The binder covers a largely helical surface of a Sel1 repeat family protein from Cupriavidus sp. USMAA2-4. The surface is rich in aromatic and aliphatic side chains, with polar and charged groups among them.

Target sequence: MAALWCQKGEGTAVDPERCAHWIERLQALADDGNLEAQWELSCMQRWGDIVSLDIRIANHWLERAAKGGYGEAQHLLAWYYQTGQYGYPVDLSKANAWYEKAFALGNPETLYLFALREFQDGKPTEAAIRLLKQAADKGFSQARYVLEDFGY

Starting binder, a 66-residue minibinder: MLSRRTLIRMAIAYLLFMGEEIDDETIDEVADKFGLDEDSAEEIKEIFADLSPDDYEDYYDEFILQ

Predicted starting complex, target first:
């Protein structure tokens, strides 16, 4: 989560000195093993506009967060091994291994995608419904919409 | 009552997740998997015909990471 001092156009003047201090503290938290900080640094270095983008640093923090058990990072790392984006090789064995870890942690995006695999003949199977309900319980809105549309 | 938008979103998410080449035949197979009608399957084909591989990351964000 970026501090208000780093946000432009949010109604608060940008404060570069406080923004830099916040980034330094985020870095210290990530160095100490804080998974949320590692995830935030990964996103900041990959897509953010607060710091200069650096894909190698983004990948470093993504992998640290994934190895530490951050489900969203595990899901995204799996996608990168599946697609070969951001300098990752296409490696479907590694992709599947990371998807399985994210699934085991109950990552809602991963639960949703695994549920979609379980559709058959135009309908969700019982397995698909169970997975959709788990994803919806964790707040993944698309899973809830699908359940409502199928009458569950 | 099934929402056409919901079914199309499901199909797009699944097509991106499969990691296979997304062509008309694959889209028809996925459409059958989710019970989409022919008009909806054609809409998905038009969406992917206009996309480059560079656009797939934005679609992943919208359809899978939300």
């Amino acid at each position: 989560m970026a501090a208000l001092w780093c946000q432009k156009g949010e109604g608060t003047a940008v404060d570069p000195e406080r923004c830099a201090h916040w980034i330094e503290r985020l870095q210290a938290l990530a160095d100490d093993g804080n998974l949320e900080a590692q995830w935030e640094l990964s996103c900041m270095q990959r897509w953010g506009d607060i710091v200069s983008l650096d894909i190698r640093i983004a990948n470093h923090w993504l992998e640290r967060a994934a190895k530490g058990g951050y489900g969203e990072a595990q899901h995204l790392l799996a996608w990168y091994y599946q697609t070969g984006q951001y300098g990752y090789p296409v490696d479907l064995s590694k992709a599947n291994a990371w998807y399985e870890k994210a699934f085991a942690l109950g990552n809602p995006e991963t639960l949703y995608l695994f549920a979609l695999r379980e559709f058959q003949d135009g309908k969700p199977t019982e397995a698909a419904i169970r997975l959709l309900k788990q994803a919806a319980d964790k707040g993944f809105s698309q899973a809830r919409y699908v359940l409502e549309d199928f009458g569950y | 009552m099934l929402s056409r938008r919901t079914l199309i979103r499901m199909a797009i998410a699944y097509l991106l997740f499969m990691g296979e080449e997304i062509d008309d035949e694959t889209i028809d197979e996925v459409a059958d998997k989710f019970g989409l009608d022919e008009d909806s399957a054609e809409e998905i084909k038009e969406i992917f015909a206009d996309l480059s591989p560079d656009d797939y990351e934005d679609y992943y964000d919208e359809f899978i990471l939300q």

The binder's helix 1 runs from the target's Val146, Asp149 and Phe150, past Leu116, to Leu113 and Phe114. Helix 2 meets the target loop around Phe119, and helix 4 lies near its Trp47, His75 and Trp79. All structures and outcomes here come from computer models, and none has been checked by experiment.

Each trial is compared with the baseline, the best design so far. Mutations are always in the binder.

## Trial 1: L65R

L65R is predicted to diminish binding. The binder's Leu65, in a loop after helix 4, only grazes the target's Glu109, whereas arginine packs against the target's Glu72 and forms a salt bridge with it. Far away, however, the binder's Ser3 and Thr6 lose contacts in the target's Val146 and Asp149 region, which may offset the new ion pair.

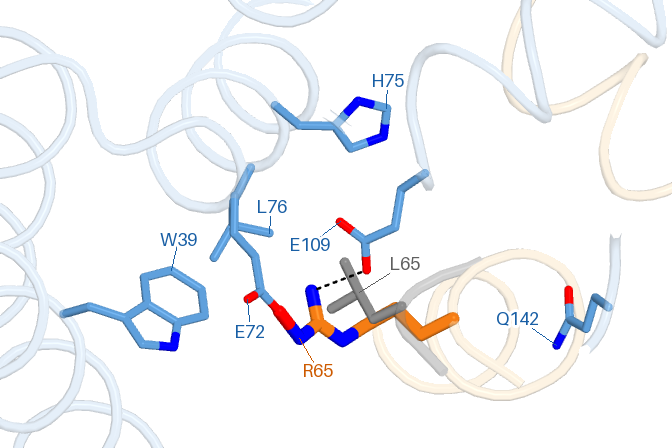
L65R with the old side chain in gray, the new one in orange and target residues, including Glu72 and Glu109, in blue. Each close-up shows one of several predicted models, with close polar atoms joined by dashes; some don't hold up in repeat predictions, and the text doesn't count them.

## Trial 2: M18S

With M18S, predicted affinity falls. Methionine and serine alike barely reach the target's Gln82 from helix 1, so direct contacts explain little. The binder's Tyr60 loses its hydrogen bond to the target's His75, hinting at an indirect effect.

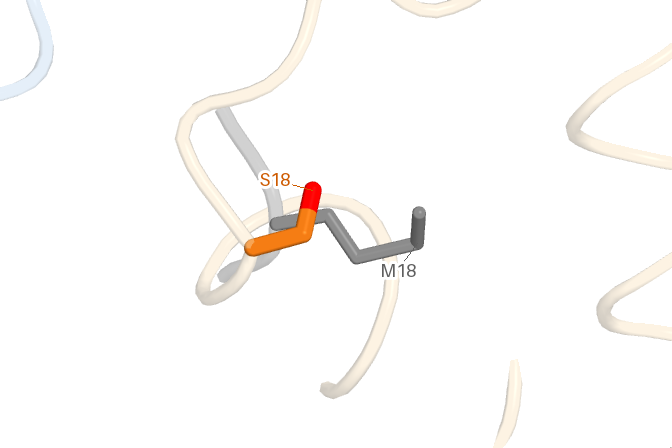
M18S, with no target residue close enough to draw.

## Trial 3: K33Q

K33Q comes out behind in the prediction. The binder's Lys33, in helix 2, packs on the target's Arg117 and Phe119 and hydrogen-bonds to their backbone. Glutamine still bonds there and adds the target's Leu116 backbone, but the packing disappears. Lysine's long hydrocarbon stem and positive tip may suit this site better than a shorter, neutral amide.

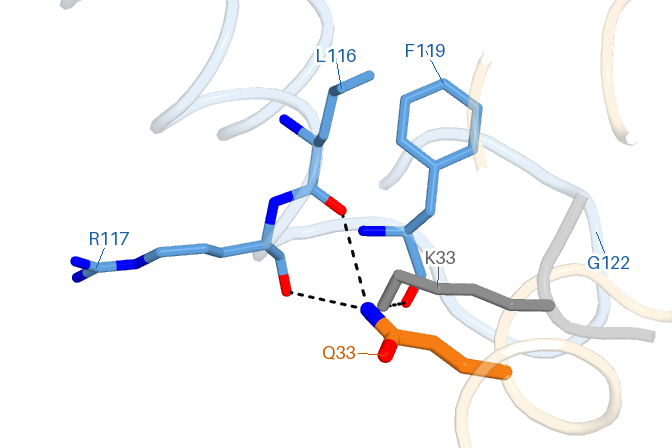
K33Q beside the target's Leu116, Arg117, Phe119 and Gly122.

## Trial 4: Y14F

Predicted binding is weaker with Y14F. Both rings pack from helix 1 against the target's Leu116 and Arg117, and the only contact lost is a distant one, between the binder's Leu2 and the target's Asp149. The contacts do not reveal why the hydroxyl matters.

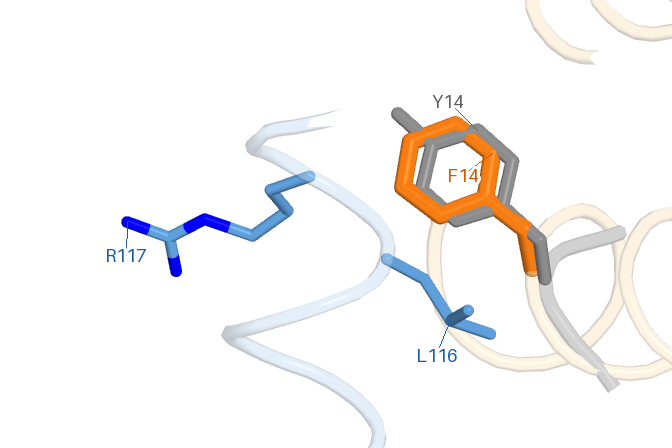
Y14F against the target's Leu116 and Arg117.

## Trial 5: L7S

L7S is predicted to boost binding. The binder's Leu7, in helix 1, packs on the target's Phe150, while serine makes no lasting target contact. Nearby, the binder's Ser3 gains a hydrogen bond to the target's Asp149, although Leu2 and Thr6 stop packing on that aspartate. Removing bulk may let this end of the binder settle into a better polar fit. L7S joins the baseline.

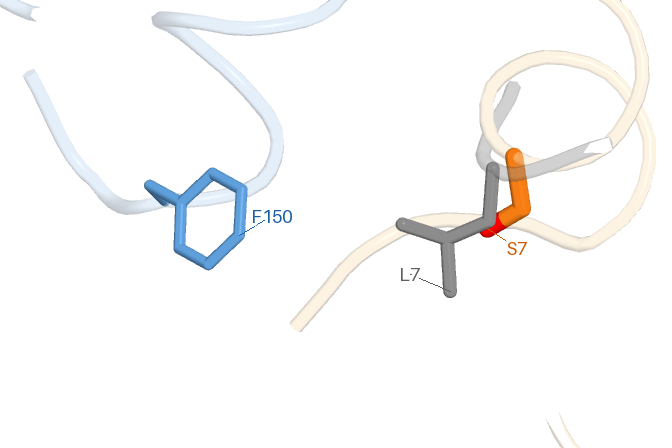
L7S near the target's Phe150.

## Trial 6: M1S

M1S leaves predicted affinity essentially unchanged. The binder's N-terminal Met1 makes a backbone-to-backbone hydrogen bond with the target's Asp149. Serine only brushes that residue, while the binder's Leu2 resumes packing on it, perhaps an even trade. The baseline keeps methionine.

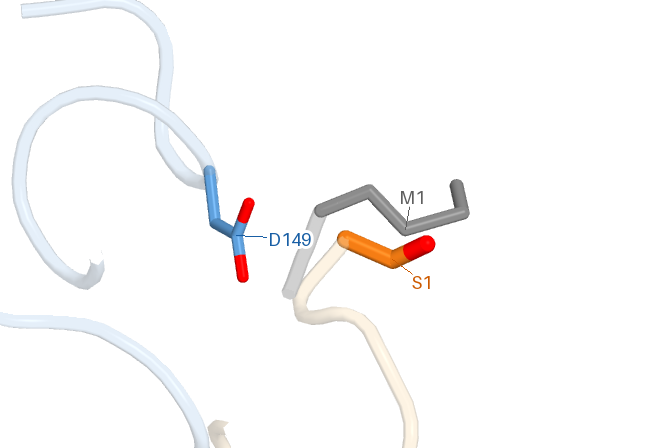
M1S next to the target's Asp149.

## Trial 7: L16Y

The L16Y variant is a poorer predicted binder. In the baseline, the binder's Leu16 in helix 1 makes only glancing contact with the target's Trp79 and Gln82. Tyrosine packs on Trp79 and makes a backbone hydrogen bond to Gln82, but the binder's Tyr60 stops packing on the target's His75. The larger ring may gain its contacts by crowding helix 4.

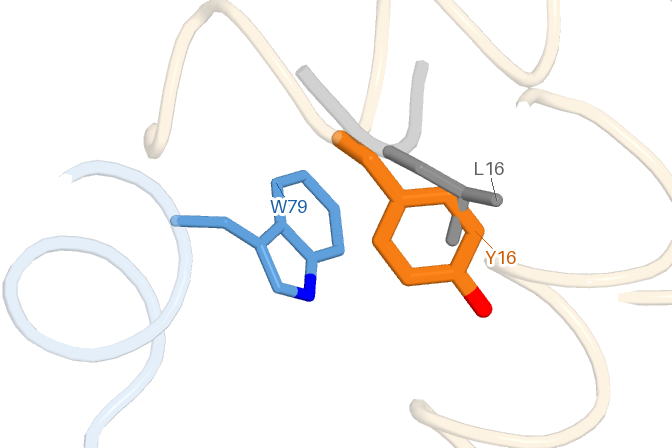
L16Y beside the target's Trp79.

## Trial 8: M1H

M1H comes out about level in the prediction and is not kept. Histidine has no steady hold on the target, so the backbone bond from the binder's Met1 to the target's Asp149 goes, while the binder's Glu57 gains packing on the target's Trp47. Together with M1S, this suggests that the first residue contributes little.

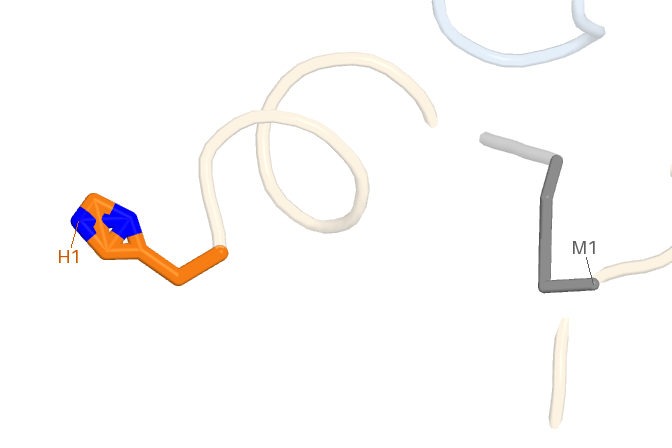
M1H, with the old binder laid onto the new pose and no target residue close enough to draw.

## Trial 9: M10Q

Predicted affinity falls sharply with M10Q. The binder's Met10, in helix 1, packs among the target's Leu116, Phe119 and Val146, whereas glutamine merely skims them. Contacts from the binder's Ser3, Tyr60 and Ile64 are also lost. The side chains are similar in size, so the likely problem is polarity: an amide gives up water on entering a hydrophobic patch and finds little to bond with.

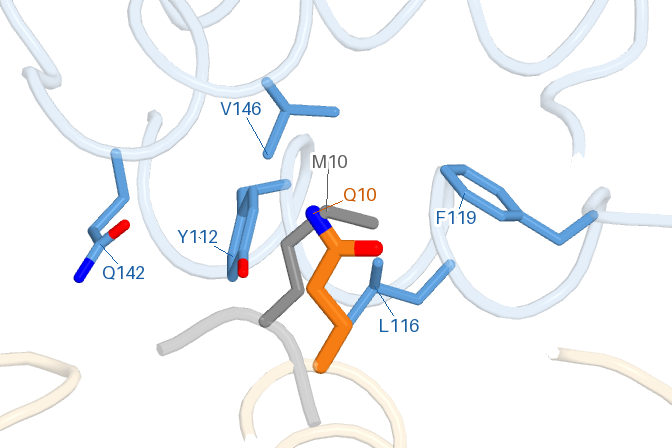
M10Q among the target's Tyr112, Leu116, Phe119, Gln142 and Val146.

## Trial 10: R9A

R9A makes predicted binding weaker. From helix 1, the binder's Arg9 packs on and hydrogen-bonds to the target's Gln142, which alanine scarcely reaches. Helix 4 also swaps partners, with the binder's Glu57 bonding to the target's Tyr80 instead of Trp47, and Tyr60 to Glu109 instead of His75. The long polar side chain may help hold the binder in register.

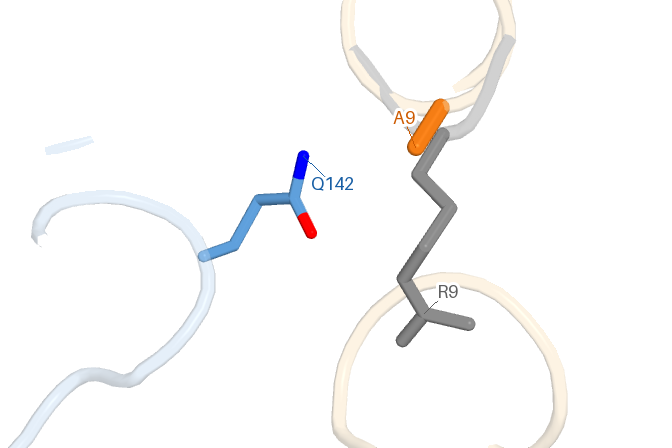
R9A near the target's Gln142.

## Trial 11: K33P

K33P comes out far behind in the prediction. Proline keeps the backbone-to-backbone bond with the target's Gly122 but loses lysine's packing and hydrogen bonds at the target's Arg117 and Phe119. It may also distort helix 2, since it lacks the amide hydrogen that helices use. New contacts around the target's Trp47 and Trp79 evidently do not compensate.

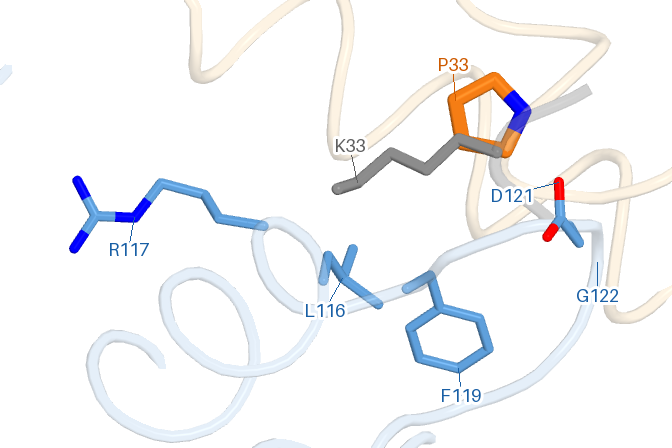
K33P by the target's Leu116, Arg117, Phe119, Asp121 and Gly122.

## Trial 12: L2A

With L2A, predicted affinity rises. Alanine, in the binder's N-terminal loop, packs on the target's Phe150 just as leucine does. The binder's Met10 now packs on Phe150 too, Thr6 on the target's Asp149 and Leu65 on its Glu109. A smaller side chain plausibly lets helix 1 sit more snugly. The baseline becomes L7S + L2A.

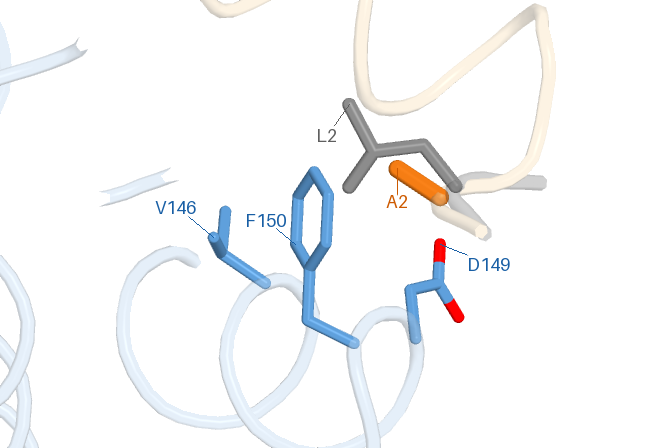
L2A near the target's Val146, Asp149 and Phe150.

## Trial 13: A13G

A13G is predicted to diminish binding. The binder's Ala13, in helix 1, lightly touches the target's Tyr112, Leu113 and Leu116. Glycine grazes only Leu113, and the binder's Met10 loses its packing on the target's Phe150. Alanine's methyl group probably both fills a small space and steadies the helix, which flexible glycine tends to loosen.

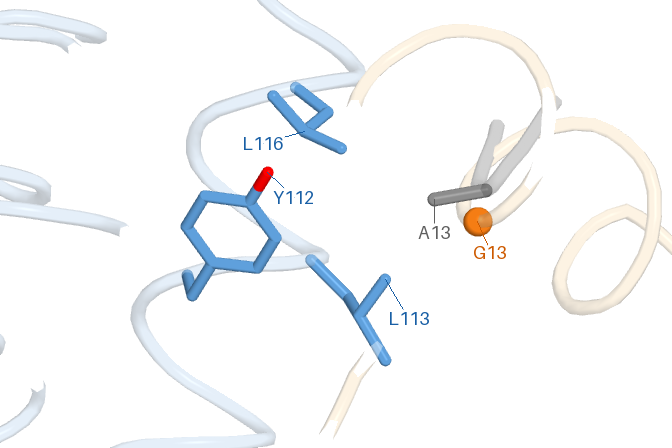
A13G facing the target's Tyr112, Leu113 and Leu116.

## Trial 14: F34S

F34S gives a much poorer predicted binder. The binder's Phe34, in helix 2, packs on the target's Leu116 and Phe119, the same residues that Met10 covers. With serine, the complex cannot be placed reliably, so its contacts are uncertain. Losing the ring probably leaves a hydrophobic gap and may also unsettle the binder's fold.

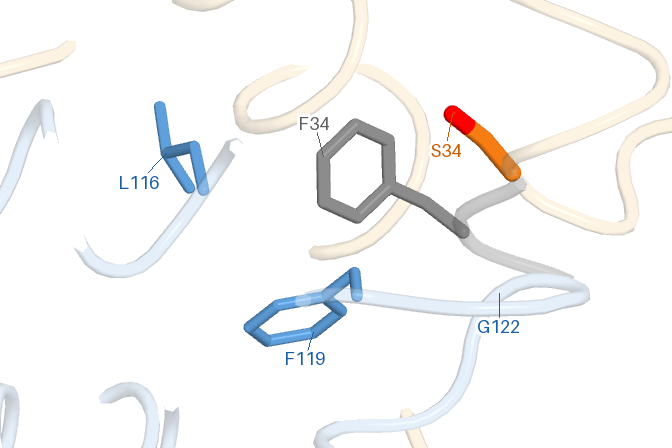
F34S with the target's Leu116, Phe119 and Gly122.

## Trial 15: K33E

Predicted binding is far weaker with K33E. Like proline, glutamate retains only the backbone bond to the target's Gly122. Its carboxylate cannot donate hydrogen bonds to backbone carbonyls around the target's Arg117 and Phe119, as lysine and glutamine can. That may explain why glutamine costs less than either glutamate or proline.

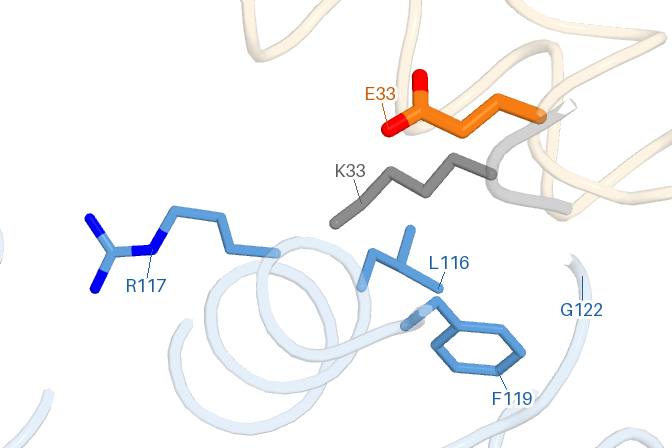
K33E beside the target's Leu116, Arg117, Phe119 and Gly122.

## Trial 16: L65R

L65R, now made on the L7S + L2A baseline, comes out ahead in the prediction and is kept. The binder's Leu65 packs on the target's Glu109, whereas arginine only brushes the target's Trp47, Glu109 and Phe140, without the Glu72 salt bridge of trial 1. The binder's Phe17 also loses its backbone hydrogen bond to the target's Gln82. These contacts do not explain the gain, but the reversal shows that a mutation's predicted effect can depend on the rest of the sequence.

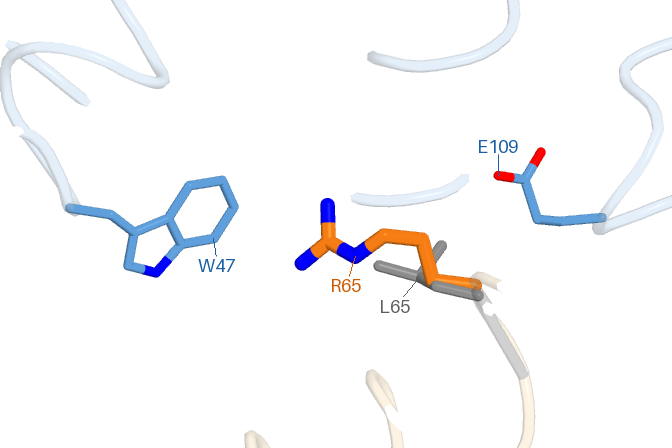
L65R near the target's Trp47 and Glu109.

## The resulting design

The best design overall carries L2A + L7S + L65R. Its predicted binding is far stronger than that of the starting design, and its interface is modelled with confidence.

Final sequence: MASRRTSIRMAIAYLLFMGEEIDDETIDEVADKFGLDEDSAEEIKEIFADLSPDDYEDYYDEFIRQ

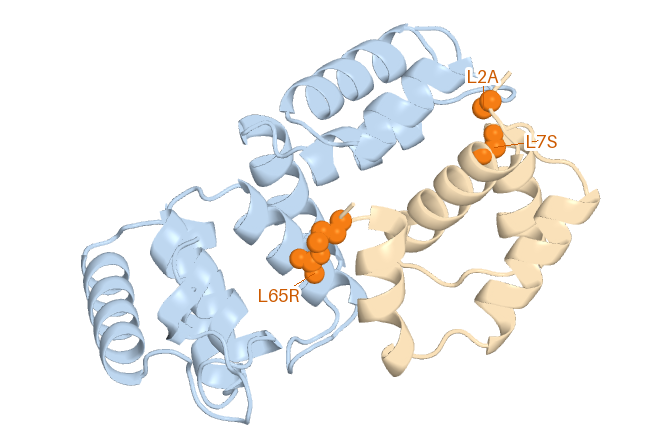
The whole final complex, with the target in pale blue, the binder in pale orange and the side chains that differ from the start as orange spheres.

## What this target wants from a binder

The predictions favor hydrophobic cover for the target's Leu116, Phe119 and Val146, supplied by the binder's Met10 and Phe34. Beside that patch, they favor a long, positive hydrogen-bond donor, Lys33, reaching the target's backbone at Arg117 and Phe119. Along helix 1 they prefer Arg9, Ala13, Tyr14, Leu16 and Met18 to the replacements tried.

Near the target's Asp149 and Phe150, the predictions favor small side chains at binder positions 2 and 7, with Ser3 and Thr6 bonding to the aspartate. Position 1 appears tolerant, and arginine at 65 is favored only in the later background. The binder's Phe17 packs against the target's Tyr99, Leu113, Phe114 and Arg117, while Tyr56, Glu57, Tyr60 and Ile64 form the helix 4 contact, though none of these positions is mutated.

Above all, the predictions argue against polar replacements at binder positions 10 and 34, and against proline or glutamate at 33. They also discourage glycine at 13, tyrosine at 16, and judging any mutation by its own new contacts alone.